# A helical minibinder against a cyanobacterial DUF3011 protein

The starting design is a 65-residue minibinder that lays its second and third helices across strands and loops of a DUF3011 domain-containing protein from Cyanophyceae.

Target sequence: MFRQILLSSLGLLLIYPLGSEPAAARTTRINCESQSGRTTRCPVNARWAQVRLIRTRSAATCEGNWDFQNGNIVVRNGCRGEFEVRTDDHHGNSGGGWDGNVYEEFRLPNIGRFVVDRRSYYDSGRIREFDAIVNGSRERWWANCRGGELGSGSRRIRSSREIDRVVDFVCEDRG

Starting binder: LEFDANAIANMSPDEAFRYMDRRDRELRQRIQYYFNDRARRRAAERALEQLREYRRQRLEALFDA

Modelled complex:
């Protein structure tokens, strides 16, 4: 009996199960349209939705003329777009709906609700840039992971216990 | 470059960072818009990386001041 080593069919018999049920993510499509140049909000009933512009339906550009804020697609300046909205239905009892593997929520004095988006990290030198959702609005922030500073733009935020917790979290995996 | 570094150098720091943060958002939206246009998507991705590197250099200057 020769070449039963060709049980490389064992590798073929390791058919990976297809049957991991997708997490209860839902994908929908929403048109959101700025009429007569006016800013329009289109609610998506989720604060944590991943929103993507699929198609511009207007002569006016949607580039730079839309955003997702506080559970709303916001369009302006005549942008009329089709958006793909992905939500995760596993937010059922958390109230805020944040995915703890991606987002971390903080309450900061004089700033308010501050939600770090871990997927937004950009590293260069001693700096980690990231998006924070601050009171429902997505903003670009930075941490100086060597100096222990937090800021946005040219503004450095005065240190406090809460600010230091944000820096520690943002910089944790930078050593 | 999708941004004018000489013009930015002549802005106040607050103006410069507001401009660069707006461009960052615009380029991210462009990447989404051109999802199925690889050439334009890749060009926007390169422009975003260049912008972010420039913004990092400006931030380092603030730390050394």

On binder helix 2, Phe17 rests on the target's Gly153–Ser154 loop, and Arg28 pairs with target Asp131. On helix 3, Leu59 and Phe63 cover target Ile127 and Trp142, Arg55 pairs with target Glu129, and Glu60 and Asp64 pair with target Arg126.

All structures here are modelled, so every effect on binding is a prediction. Each trial modifies the template, the best design so far, and all substitutions are in the binder.

## Trial 1: F17E and E60R

Phe17 lies on target Gly153 and Ser154, while Glu60 touches target Arg126 and Ile127. With F17E and E60R in place, the binder is predicted to bind more loosely. No reliable pose emerges; lost aromatic packing and repulsion from target Arg126 are both plausible causes.

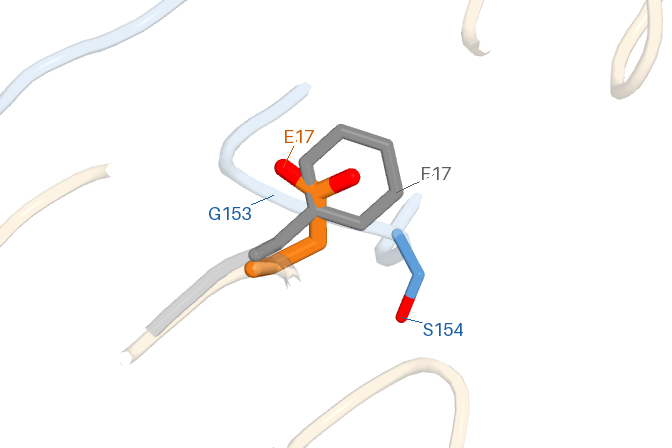
F17E overlaid on the template pose by target Gly153 and Ser154, with the old side chain gray, the new orange and target residues blue. Each close-up shows one of several predicted models, with close polar atoms joined by dashes; the description keeps to bonds found in a majority of the models.

## Trial 2: Q29D

Gln29, on helix 2, hydrogen-bonds to the backbone of target Gly64 and touches target Trp66. Q29D appears inconsequential for predicted binding, and the template stays. The binder shifts, Asp29 finds no lasting partner, and Arg30 loses its salt bridge to target Glu63, suggesting that these contacts contribute little.

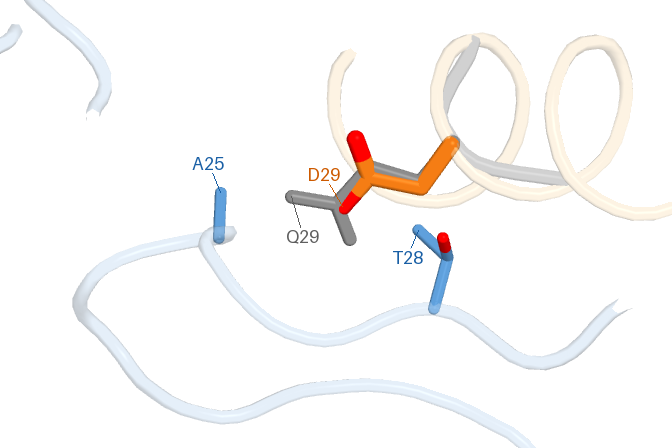
Q29D in the new pose, with target Ala25 and Thr28.

## Trial 3: R25F

Arg25, on helix 2, forms a salt bridge with target Asp67. Carrying R25F, the design is predicted to be a stronger binder and becomes the template. In a shifted pose, Phe25 lies against target Arg138, whose long side chain and flat guanidinium group probably suit an aromatic ring.

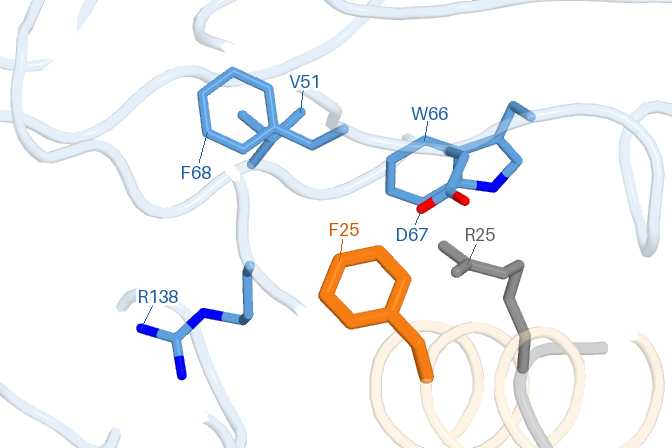
R25F with target Trp66, Asp67 and Arg138.

## Trial 4: I31W and E60Q

Ile31, on helix 2, has no stable target contact; Glu60 pairs with target Arg126. The computed outcome for I31W with E60Q, against the template, is a large loss. The binder cannot be placed reliably. Neutralizing the salt bridge may be responsible, though the bulky tryptophan could also disturb helix packing.

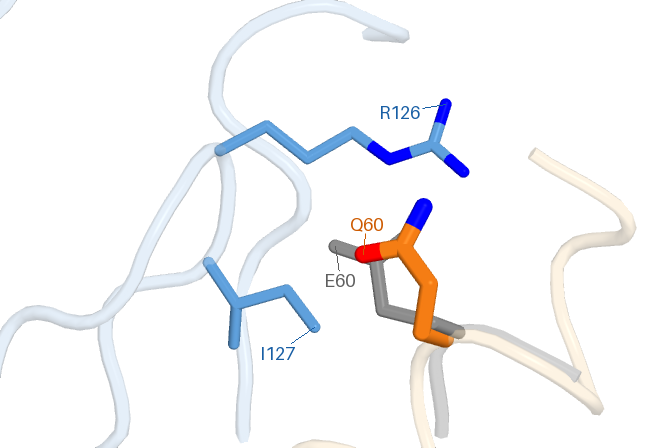
E60Q overlaid on the template pose, with target Arg126 and Ile127.

## Trial 5: F35Y and L62R

Phe35, in a binder loop, has no lasting partner, while Leu62 on helix 3 touches target Ser154 and Arg156. Once F35Y and L62R are introduced, modelled binding is looser. Tyr35 remains unengaged, and Arg62 hydrogen-bonds to the backbone of target Ser154. The accompanying shift takes Tyr33 off target Leu53 and Leu59 off target Ile127, perhaps outweighing that bond.

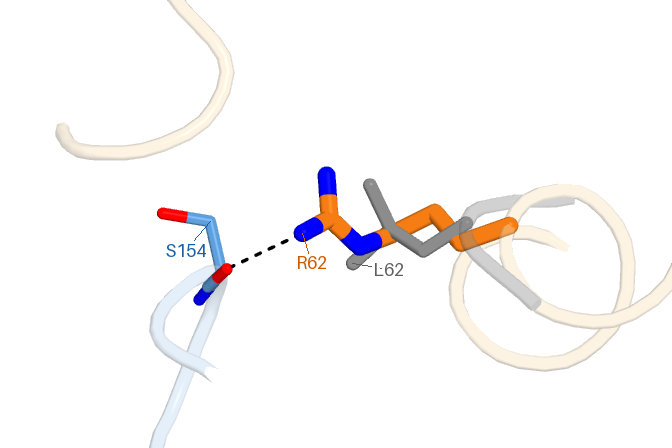
L62R in the new pose, beside target Ser154.

## Trial 6: D21I and F63L

Asp21, on helix 2, rests against target Arg140; Phe63 covers target Arg126, Ile127, Trp142 and Asn144. D21I with F63L appears beneficial to predicted binding, and both enter the template. Ile21 keeps its partner, Leu63 meets target Trp142 and Arg156, and Phe25 now also reaches target Glu139 and Arg140. Broader nonpolar packing along that strand may explain the gain, which belongs to the pair.

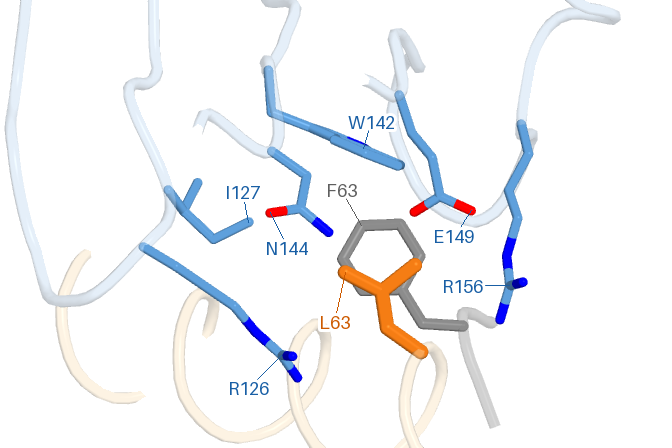
F63L with target Arg126, Ile127, Trp142, Asn144 and Arg156.

## Trial 7: N36I, R52Y and L63Y

Binder loop residue Asn36 has no stable contact. On helix 3, Arg52 touches target Tyr122, and Leu63 target Trp142 and Arg156. Carrying N36I, R52Y and L63Y, the design is expected to bind far more weakly. Ile36 stays unengaged, Tyr52 adds packing against target Arg140, and Tyr63 hydrogen-bonds to target Asn144. However, Glu53 loses target Ser124 and Leu59 loses target Ile127, so the rings may unseat the helix.

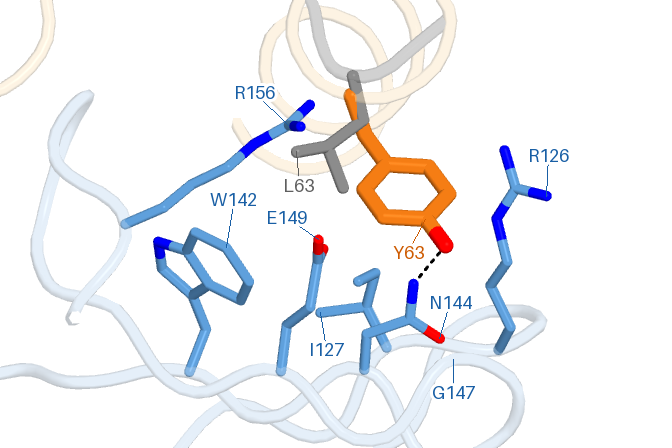
L63Y with target Arg126, Trp142, Asn144, Glu149 and Arg156.

## Trial 8: Q29D, Q32E and R56S

Gln29 now hydrogen-bonds to target Trp66 and Asp67, Gln32 grazes target Val51 and Arg52, and Arg56 on helix 3 contacts target Ser124 and Ile127. The predicted outcome for Q29D, Q32E and R56S is a gain, and all are kept. The new side chains make little contact, but Glu60 and Leu63 settle against target Arg126. The more negative charge may suit this arginine-rich face.

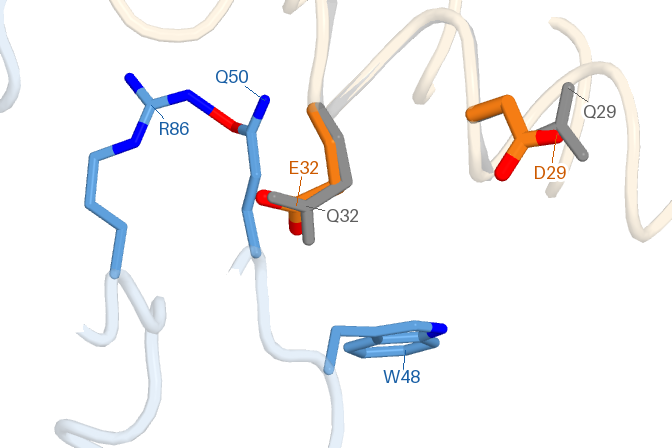
Q32E and Q29D in the new pose, with target Trp48, Gln50 and Arg86.

## Trial 9: P13E, D14E and R55S

Pro13 and Asp14, early in helix 2, brush target Ser154, while Arg55 pairs with target Glu129. With P13E, D14E and R55S in place, predicted binding is much looser. No dependable pose results. Serine cannot replace the salt bridge, which is a likely cause but is not tested separately.

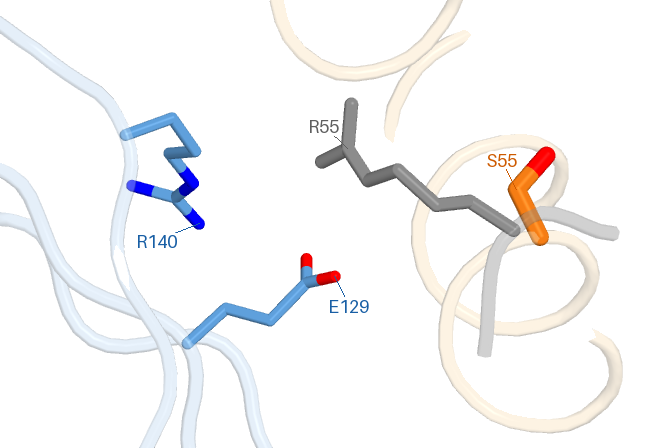
R55S overlaid on the template pose, with target Glu129 and Arg140.

## Trial 10: F17I, F25S and L63M

Phe17 covers target Gly153 and Ser154, Phe25 spans target Arg138 to Arg140, and Leu63 touches target Arg126, Ile127, Trp142 and Arg156. Together, F17I, F25S and L63M appear severely detrimental to modelled binding. The binder's placement becomes uncertain, possibly because helix 2 loses broad aromatic surfaces.

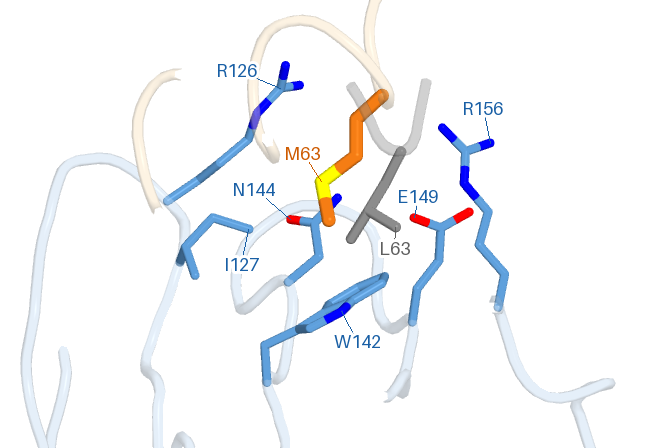
L63M with target Arg126, Ile127, Trp142 and Arg156.

## Trial 11: F17A and L59G

Phe17 sits on the target's Gly153–Ser154 loop, and Leu59 on target Ile127 and Trp142. Carrying F17A and L59G, the design is predicted to be a far weaker binder. It has no convincing pose. Both substitutions remove hydrophobic surface, and glycine may also destabilize helix 3.

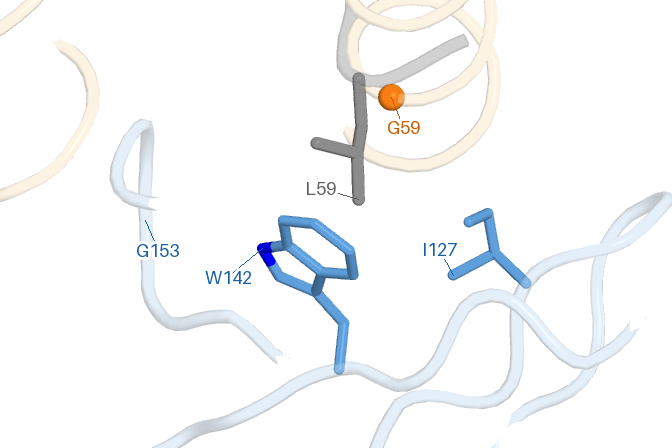
L59G overlaid on the template pose, with target Ile127, Trp142 and Gly153.

## Trial 12: R30L and F35R

Neither Arg30 on helix 2 nor Phe35 in the following loop touches the target consistently. The computed outcome for R30L with F35R is a gain, and the pair joins the template. Both positions remain unengaged. Asp29 gains a salt bridge to target Arg41, while Leu59 leaves target Ile127 and Leu63 leaves target Arg156. The contacts offer no direct explanation.

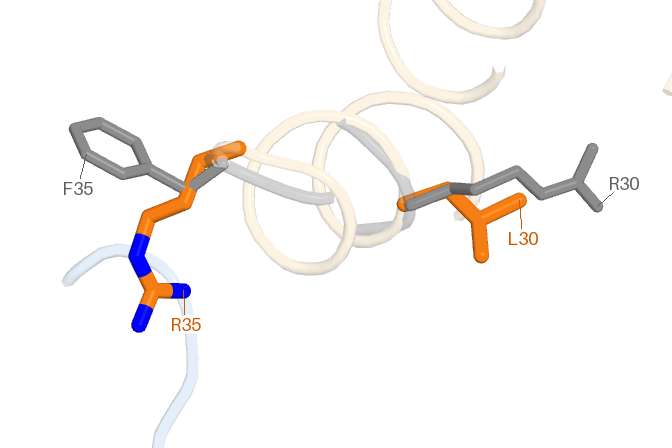
F35R and R30L in the new pose, with no target residue near enough to draw.

## Trial 13: E53Q

Glu53, on helix 3, hydrogen-bonds to target Tyr122. Once E53Q is made, the binder is expected to bind about as before, and the template keeps glutamate. Gln53 only grazes the tyrosine, suggesting that the bond is dispensable.

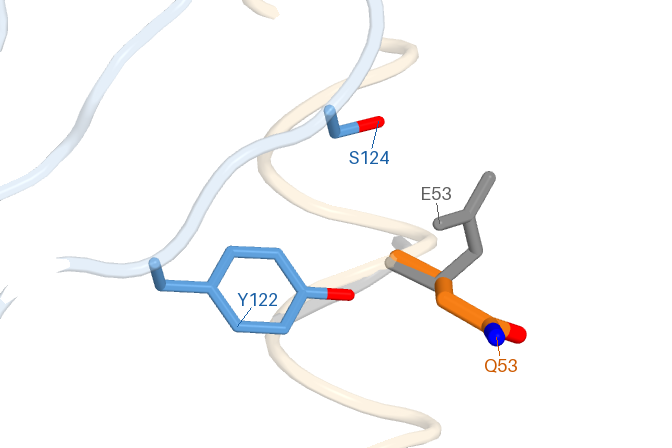
E53Q with target Tyr122 and Ser124.

## Trial 14: L59F and L62Y

Leu59 rests on target Glu129 and Trp142, and Leu62 on target Ser154. L59F with L62Y appears strongly detrimental to predicted binding. Phe59 nevertheless adds target Ile127, and Tyr62 adds target Arg156. The larger rings may force a poorer fit, since Leu63 leaves target Asn144 and binder Asp24 approaches the similarly charged target Glu129.

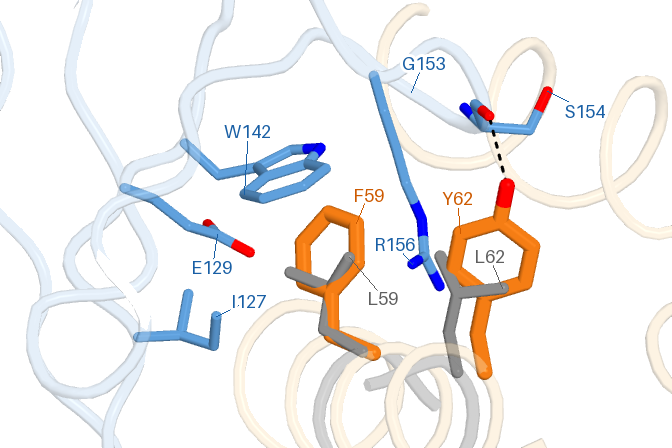
L59F and L62Y in the new pose, with target Ile127, Glu129, Trp142, Ser154 and Arg156.

## Trial 15: I21L, R28Y and L59R

Ile21 touches target Arg140, Arg28 pairs with target Asp131, and Leu59 covers target Glu129 and Trp142. Carrying I21L, R28Y and L59R, the design is modelled as a much weaker binder. No pose is trustworthy. The lost salt bridge and a charge placed against the target's tryptophan could each contribute.

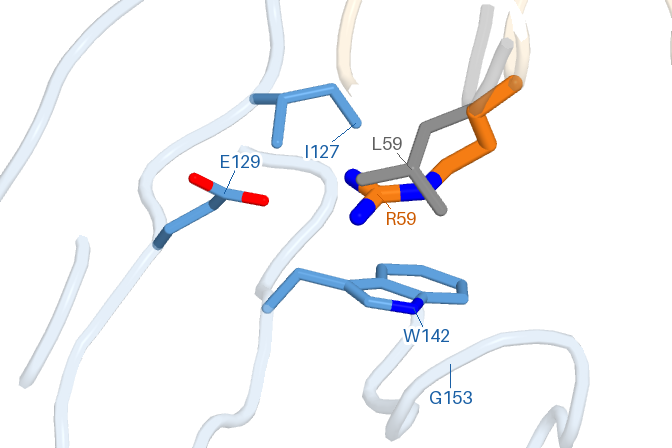
L59R overlaid on the template pose, with target Ile127, Glu129 and Trp142.

## Trial 16: F17E and F25R

Phe17 lies on target Gly153 and Ser154; Phe25 sits among target Arg41, Arg138, Glu139 and Arg140. The predicted outcome for F17E with F25R is a large loss. The complex has no reliable arrangement, probably because aromatic packing disappears and binder Arg25 would face like charges.

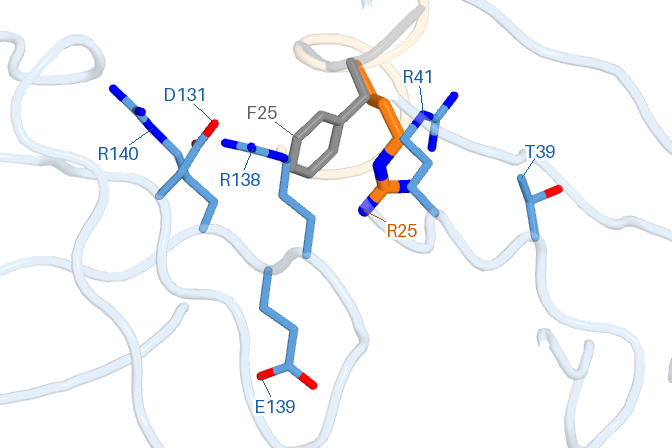
F25R overlaid on the template pose, with target Arg41, Arg138, Glu139 and Arg140.

## Trial 17: R28S and E53L

Arg28 pairs with target Asp131, and Glu53 hydrogen-bonds to target Tyr122. With R28S and E53L in place, computed binding is looser. Ser28 hydrogen-bonds to target Arg47, Leu53 only brushes the target, and Asp29 parts from target Arg41. Since E53Q changes little, the lost salt bridges seem the likelier cause.

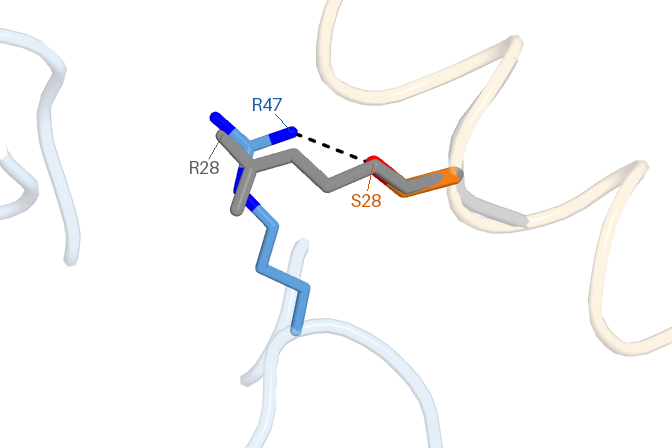
R28S in the new pose, beside target Arg47.

## The design with D21I, R25F, Q29D, R30L, Q32E, F35R, R56S and F63L

The template from trial 12 is the best overall, with predicted binding far better than at the start.

Final binder: LEFDANAIANMSPDEAFRYMIRRDFELRDLIEYYRNDRARRRAAERALEQLREYRSQRLEALLDA

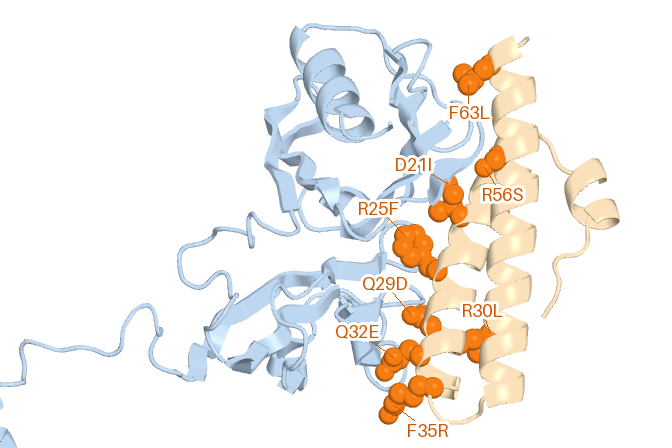
The final complex, with the target pale blue, the binder pale orange and substituted side chains as orange spheres.

## What the predictions favor

On binder helix 2, the predictions favor nonpolar side chains: Phe17 on the target's Gly153–Ser154 loop, Ile21 on target Arg140, and Phe25 among the target's arginines. Only R25F shows a gain in isolation. On helix 3, they favor leucines at 59, 62 and 63, around target Trp142 and Ser154.

Matched charges border this packing: binder Arg28 and Arg55 face target Asp131 and Glu129, binder Asp29 faces target Arg41, and binder Glu60 and Asp64 face target Arg126.

The predictions argue against removing Phe17 or Phe25, giving up the charges at 28, 55 or 60, and putting aromatic rings in place of those leucines. They also disfavor glycine at 59 and arginine at 59 or 62. Each of these warnings rests on substitutions made in combination.